# Mutational analysis of a minibinder against a Collinsella DUF961 protein

The starting design was an 80-residue helical minibinder with no reliably predicted position on its target, a DUF961 domain-containing protein from Collinsella. All structures and outcomes described here were computed, and none was measured experimentally.

Target sequence: MAYKLDLNGHRFFLAGNSIAYEYDRATNQRTDKIEGVRFDVVDLQNGYEHLNVLVAGAPTLLFDPDNDEIPTGTEVVFTNLNARPYVGRNGRIAVTASADACRLANQQRGKE

Starting binder sequence: MSKEELVRKAQQIGFLAVYAIEHIENPVEIDKFMDKRGEEAGLSEKLTDEIFDRVIELLQNGGFYEEKLLSLVEEIVRSQ

Predicted starting complex, target first:
């Protein structure tokens, strides 16, 4: 039985972001087609554990991973964050997550 | 299979592990997917399992870069 991961009301600091590329399942090779963005965040209410969140579609990087340094304490907010546990082959529990969108917590309202 | 070809096949399995973790919700189906693709690639079950678990650690410990995954998997293969 897996634990329920209720992250409602949690606050997250951004630690990194990177482009997620689509992989061709027939050839097992990466394409140049962008699937979305992976956000590496720190959960302030879970011992500062990292969470990797995939936002699919046409998301925008919040910071350029090659050229930007993310300021300490950069808070982000997710739309419809879903986190689920899964079990590795070694029997240890891990977490994967997805969301519909990610934005800086202090950004002007109206951005889609 | 040459060492270089084994590295390449294992790296493909590493990328498939990321895909499976992020897109397959049913853990039984993740296991089936990984077992099938590892066997098709000519990898031992042990190597496939190690790649999968190391990819999990990569995803949880500070983000994901393709270069990090490629290097991680090559190290696994060459340490065999």
């Amino acid at each position: 039985m897996a634990y329920k991961l209720d992250l409602n009301g949690h606050r997250f600091f951004l630690a990194g972001n990177s482009i997620a590329y689509e992989y061709d399942r027939a050839t097992n090779q990466r394409t140049d087609k962008i699937e979305g963005v992976r956000f590496d965040v720190v959960d302030l209410q879970n011992g500062y554990e990292h969470l990797n969140v995939l936002v699919a579609g046409a998301p925008t990087l919040l910071f350029d991973p090659d050229n930007d340094e993310i300021p300490t304490g950069t808070e982000v907010v997710f739309t419809n964050l879903n986190a689920r546990p899964y079990v590795g082959r070694n029997g240890r529990i891990a977490v994967t997550a997805s969301a519909d969108a990610c934005r800086l917590a202090n950004q002007q309202r109206g951005k889609e | 299979m040459s060492k270089e070809e084994l590295v390449r096949k294992a790296q493909q399995i590493g990328f498939l592990a990321v895909y499976a973790i992020e897109h397959i919700e049913n853990p039984v189906e993740i296991d089936k997917f990984m077992d099938k693709r590892g066997e098709e690639a000519g990898l031992s079950e042990k190597l496939t399992d190690e790649i999968f678990d190391r990819v999990i650690e990569l995803l949880q410990n500070g983000g994901f870069y393709e270069e990090k995954l490629l290097s991680l998997v090559e190290e696994i293969v060459r340490s065999q």

Each variant was made by mutating the best design so far and was compared with it.

## 1. E22N, Q60G and F64T

The first variant combined E22N in helix 1 of the binder, Q60G in helix 3 and F64T in a loop. None of the original residues had an assignable target partner. The model predicted impaired binding, and the mutations were dropped. The binder's position remained uncertain, and the three effects could not be separated.

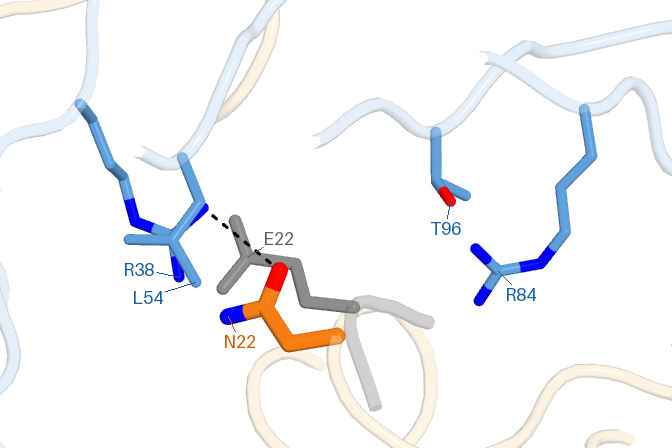
E22N is shown with target R38, L54, R84 and T96, with the old side chain in gray, the new one in orange and the target residues in blue. Dashes in these pictures mark polar contacts in a single prediction; the text follows the consensus of the predictions, so the two can differ.

## 2. M34Q

M34Q replaced a hydrophobic helix 2 residue, whose contacts were unknown, with a polar amide. It was flagged as a possible loss of predicted affinity and was not kept. No dependable interface emerged to explain the result.

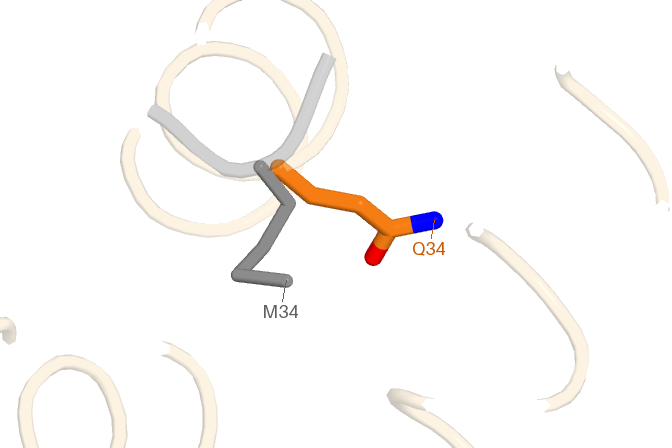
M34Q is shown with the old binder laid onto the new pose and no target residue near enough to draw.

## 3. Q12H, R37H and Q60D

Q12H and R37H placed histidines in helices 1 and 2, while Q60D added a negative charge to helix 3, all at positions without established contacts. The variant was predicted to be a poorer binder and was discarded. Its placement was unresolved, and no single mutation could be blamed.

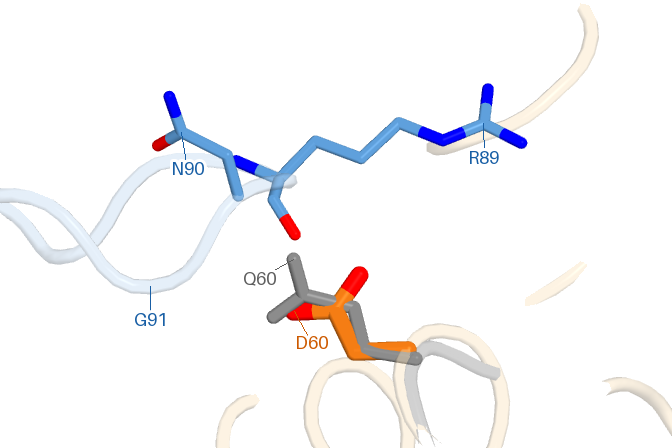
Q60D is shown with target R89, N90 and G91, with the old binder laid onto the new pose.

## 4. E25I

E25I exchanged an acidic loop residue with no defined partner for a branched hydrophobic one. Modelling indicated weaker binding, so the starting design was retained. The variant also lacked a settled position, leaving the cause open.

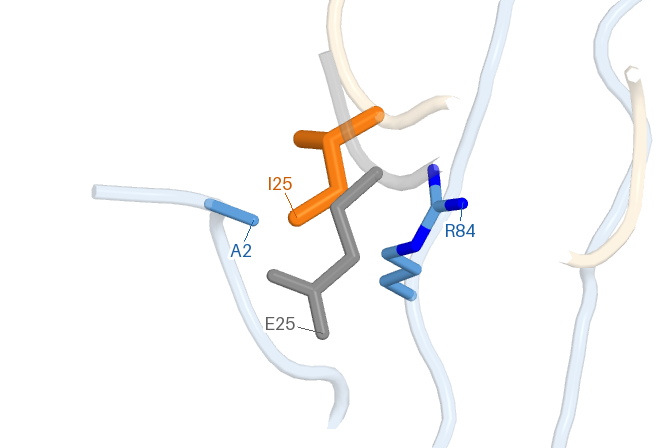
E25I is shown beside target A2 and R84.

## 5. L59V

L59V shortened a hydrophobic side chain in helix 3 that had no assignable target contacts. The mutation appeared to leave predicted affinity about the same and was not adopted. This conservative exchange did not resolve where the binder sat.

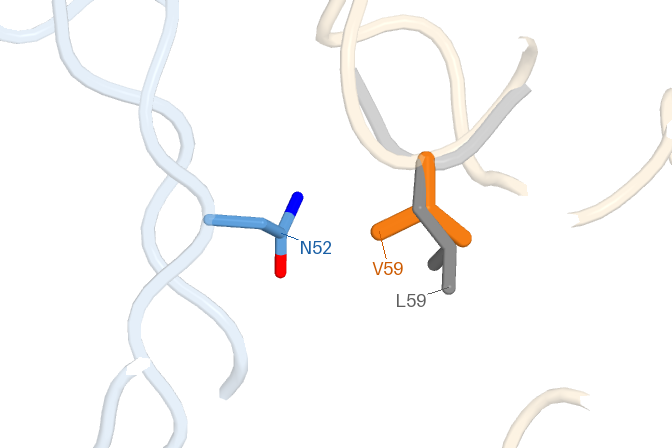
L59V is shown beside target N52.

## 6. L16F

L16F introduced an aromatic ring into helix 1, replacing a leucine whose partners were undetermined. The prediction was for a worse binder, and the leucine stayed. The complex was too uncertain to show what the ring touched.

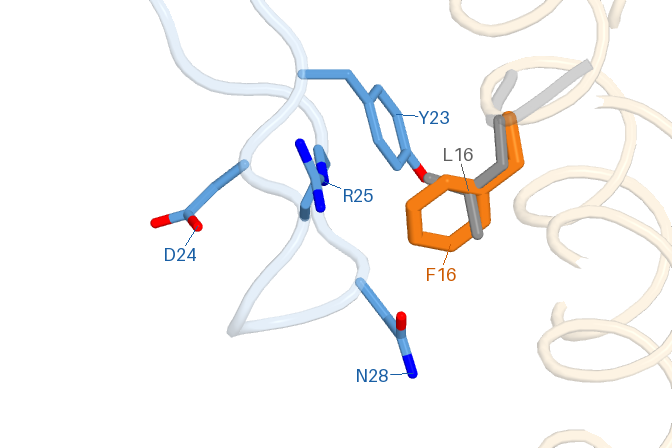
L16F is shown with target Y23, D24, R25 and N28.

## 7. H23Y

H23Y substituted a larger, phenolic ring for a helix 1 histidine with no established contacts. Computed binding was impaired, and the mutation was set aside. There was again no reliable interface from which to infer a reason.

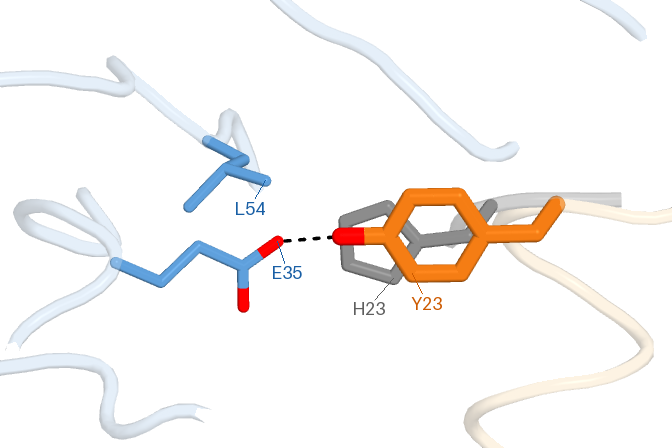
Binder mutation H23Y is shown with target E35 and L54.

## 8. R37W

R37W replaced a flexible, positively charged side chain in helix 2, of unknown contacts, with a bulky indole. The model signalled a possible loss of affinity, so the arginine was kept. With the binder still unplaced, lost charge and added bulk could not be distinguished as causes.

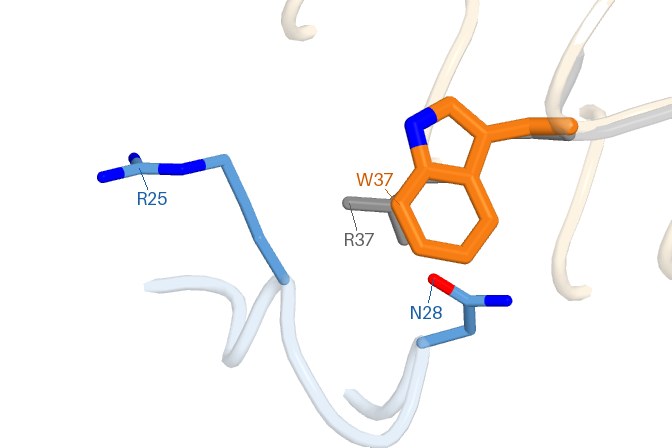
R37W is shown with target R25 and N28.

## 9. L16W

L16W put the largest aromatic side chain in place of the helix 1 leucine, whose partners remained undefined. The change was predicted to be roughly neutral and was not carried forward. No trustworthy contacts explained why tryptophan was tolerated when phenylalanine had fared worse.

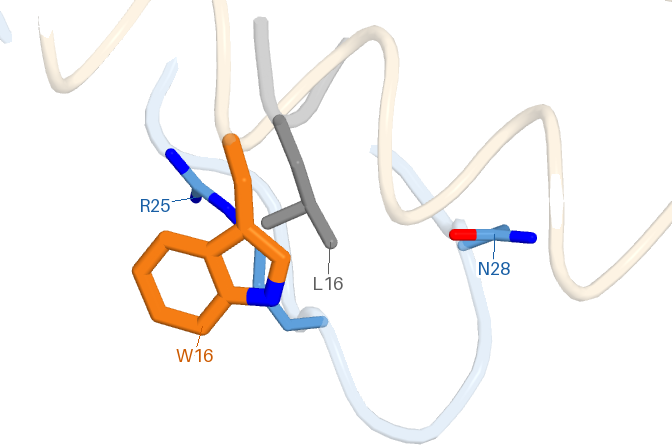
L16W is shown with target R25 and N28.

## 10. L16F, D49E and G63N

This variant combined L16F with D49E, which lengthened an acidic side chain in helix 3, and G63N, which replaced a flexible loop glycine. None of these positions had known partners. The model indicated poorer binding, and the starting design remained the best design so far. The variant had no secure placement. Its outcome resembled that of L16F alone, revealing little about the other mutations.

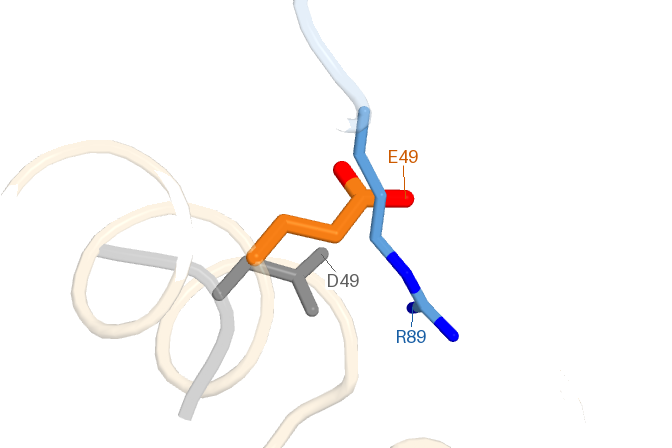
D49E is shown beside target R89.

## 11. E25P, D35E and I56S

E25P introduced a proline into the loop after helix 1, D35E lengthened an acidic side chain in helix 2, and I56S placed a small hydroxyl-bearing residue in helix 3. The original residues had no assignable contacts. The combination registered as a gain in predicted affinity and became the best design so far.

The binder now adopted a credible pose. Its P25 rested against target R84, and its S56 both packed against and hydrogen-bonded to target Y86. Binder E35 made no consistent contact with the target. Proline may have stiffened the loop in a way isoleucine could not, while serine may have offered the tyrosine both room and a polar partner. Because the mutations arrived together, none could be credited individually.

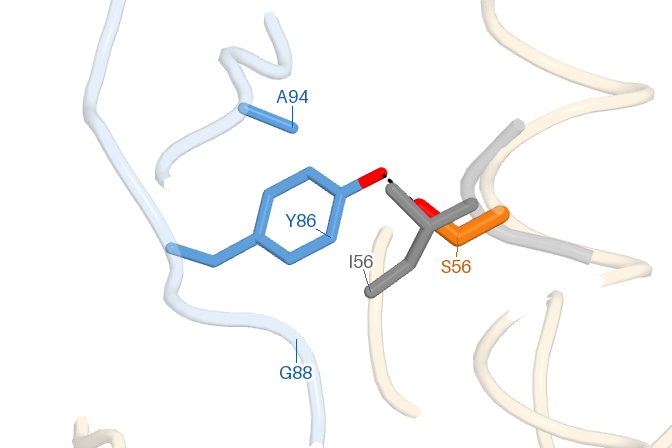
I56S is shown with target Y86, G88 and A94.

## 12. E66D

In helix 4, binder E66 lay against target R30 and formed a salt bridge with it. E66D shortened this side chain by a methylene group while preserving its charge. The variant was predicted to be a better binder and was carried forward.

D66 kept both interactions with target R30. Elsewhere, the backbone of binder G63 gained a hydrogen bond to target D40, and binder L16 lost contact with target N28. The shorter acid may have let the neighbouring loop settle closer to the target without sacrificing the charge pair.

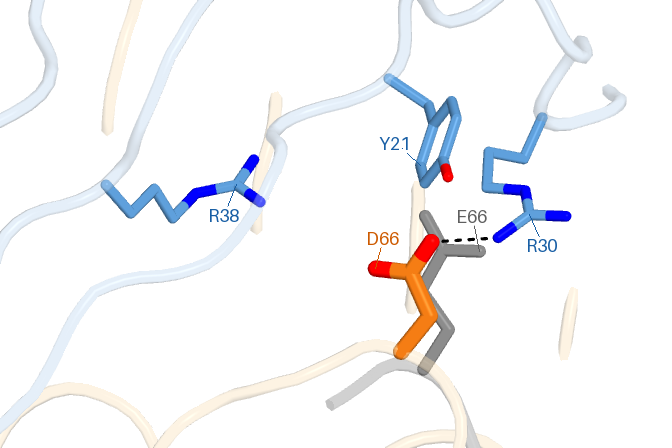
E66D is shown with target Y21, R30 and R38.

## 13. F52Y

Binder F52, in helix 3, packed against target G88 and R89. F52Y added a hydroxyl to its ring. Modelled binding was weaker, and phenylalanine was retained.

Y52 formed a hydrogen bond to the backbone of target V87, but the earlier packing disappeared, as did a salt bridge between binder D31 and target R89. The new bond apparently did not compensate for those losses in this design. A hydroxyl must give up water to enter an interface, so its hydrogen bond need not bring a net benefit.

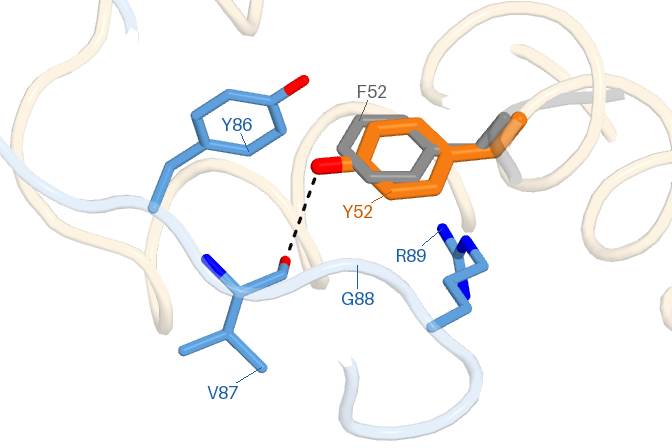
F52Y is shown with target Y86, V87, G88 and R89.

## 14. R37I, F52Y and N61A

Here F52Y was joined by R37I in helix 2 and N61A in helix 3. Beforehand, binder R37 hydrogen-bonded to target N28, F52 lay against target G88 and R89, and N61 only grazed target H50. The model flagged a large loss of predicted affinity, and all three mutations were rejected.

The binder could no longer be placed with confidence. Removing the arginine's hydrogen bond while disturbing the packing at position 52 may have undermined separate parts of the interface at once, although neither R37I nor N61A was tested alone.

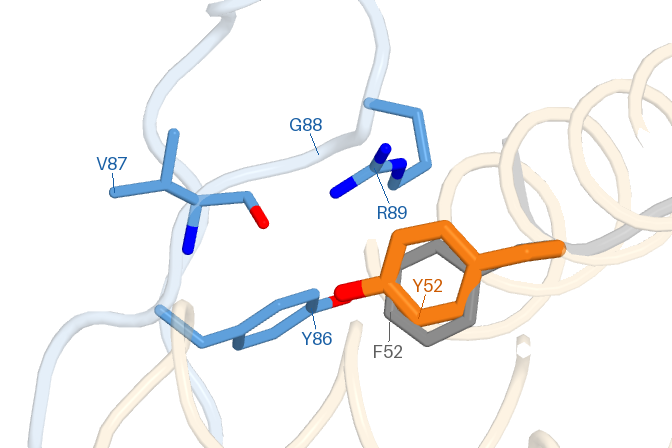
F52Y is shown with target Y86, V87, G88 and R89, with the variant laid onto the earlier design's pose.

## 15. L16A

Binder L16 packed against target Y23, and L16A reduced this helix 1 side chain to a methyl group. The result was predicted to be a far better binder and became the best design so far.

A16 still touched target Y23, and binder R37 gained packing against target N28. Alanine favors helices and may have allowed a closer fit around these target residues. Size alone was an incomplete explanation, however, since phenylalanine had been unfavorable while the larger tryptophan was neutral, both in a design without a defined pose. The modest change in contacts did not fully account for so large an effect.

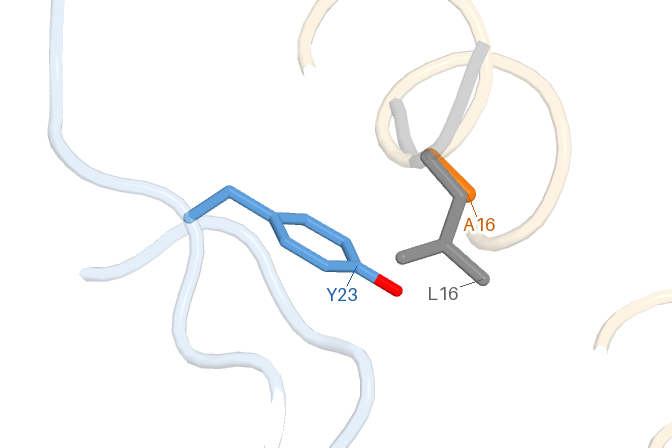
L16A is shown beside target Y23.

## 16. F52Y

F52Y was next made in the design carrying A16, where binder F52 contacted target Y86, G88 and R89. Predicted binding was essentially unaltered, and the mutation was not adopted.

Y52 again traded packing for a hydrogen bond to the backbone of target V87. Binder D31 and D49 lost their salt bridges to target R89, D49 also lost its packing there, and binder R54 came near that like-charged arginine. Meanwhile, binder Q12 gained contact with target Q29 and a hydrogen bond to the backbone of target R30. These gains may have offset the disruption, which would explain why the mutation cost less than before.

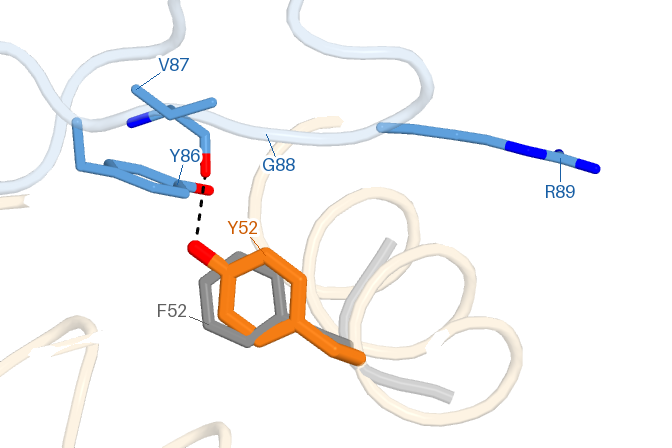
F52Y is shown alongside target residues Y86 through R89.

## 17. D31H

Binder D31, in helix 2, formed a salt bridge with target R89. D31H replaced its carboxylate with a largely neutral imidazole. The prediction pointed to a loss of affinity, and the aspartate was kept.

H31 packed against target R89 and hydrogen-bonded to it, but the salt bridge was gone, and binder R37 lost its hydrogen bond to target Y23. A neutral partner probably suited the target arginine less well than an opposite charge.

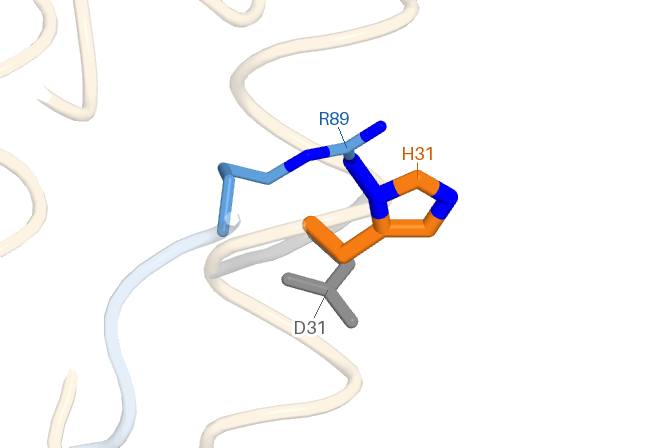
D31H is shown beside target R89.

## The final design and the preferences of the target

The best design overall was variant 15, which carried L16A, E25P, D35E, I56S and E66D. It had a confidently modelled interface and was predicted to bind far better than the starting design.

Final binder sequence: MSKEELVRKAQQIGFAAVYAIEHIPNPVEIDKFMEKRGEEAGLSEKLTDEIFDRVSELLQNGGFYDEKLLSLVEEIVRSQ

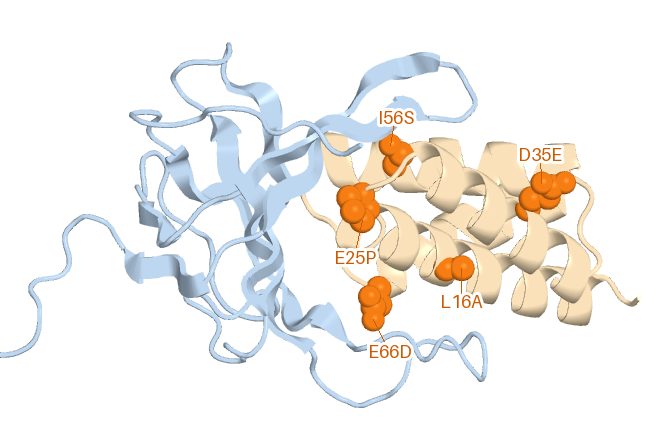
The final complex is shown with the target in pale blue, the binder in pale orange and the side chains that differ from the start as orange spheres.

The predictions favored acidic side chains opposite the target's arginines. Binder D31 and D49 paired with target R89, binder E22 with target R38, and binder D66 with target R30, where aspartate was preferred to glutamate.

Around target Y86, G88 and R89, the favored design used the nonpolar ring of F52, with binder I21 and the small, polar S56 also meeting the tyrosine. Binder P25 lay against target R84, although P25 and S56 were supported only as part of a joint change. Around target Y23, the predictions favored alanine at binder position 16, flanked by aromatic F15 and Y19, with the long, polar R37 reaching target Y23, R25 and N28. Binder D53 and Q60 added hydrogen bonds to the target backbone, while the backbones of binder G63 and F64 bonded to target D40 and S18, respectively.

The predictions argued against exchanging the charge of binder D31 for histidine or replacing binder R37, and tyrosine at position 52 never helped. L16F, H23Y, E25I and M34Q were also unfavorable, though assessed only before a pose was established. Overall, the modelling favored preserving charge pairs and close packing over trading them for a new hydrogen bond.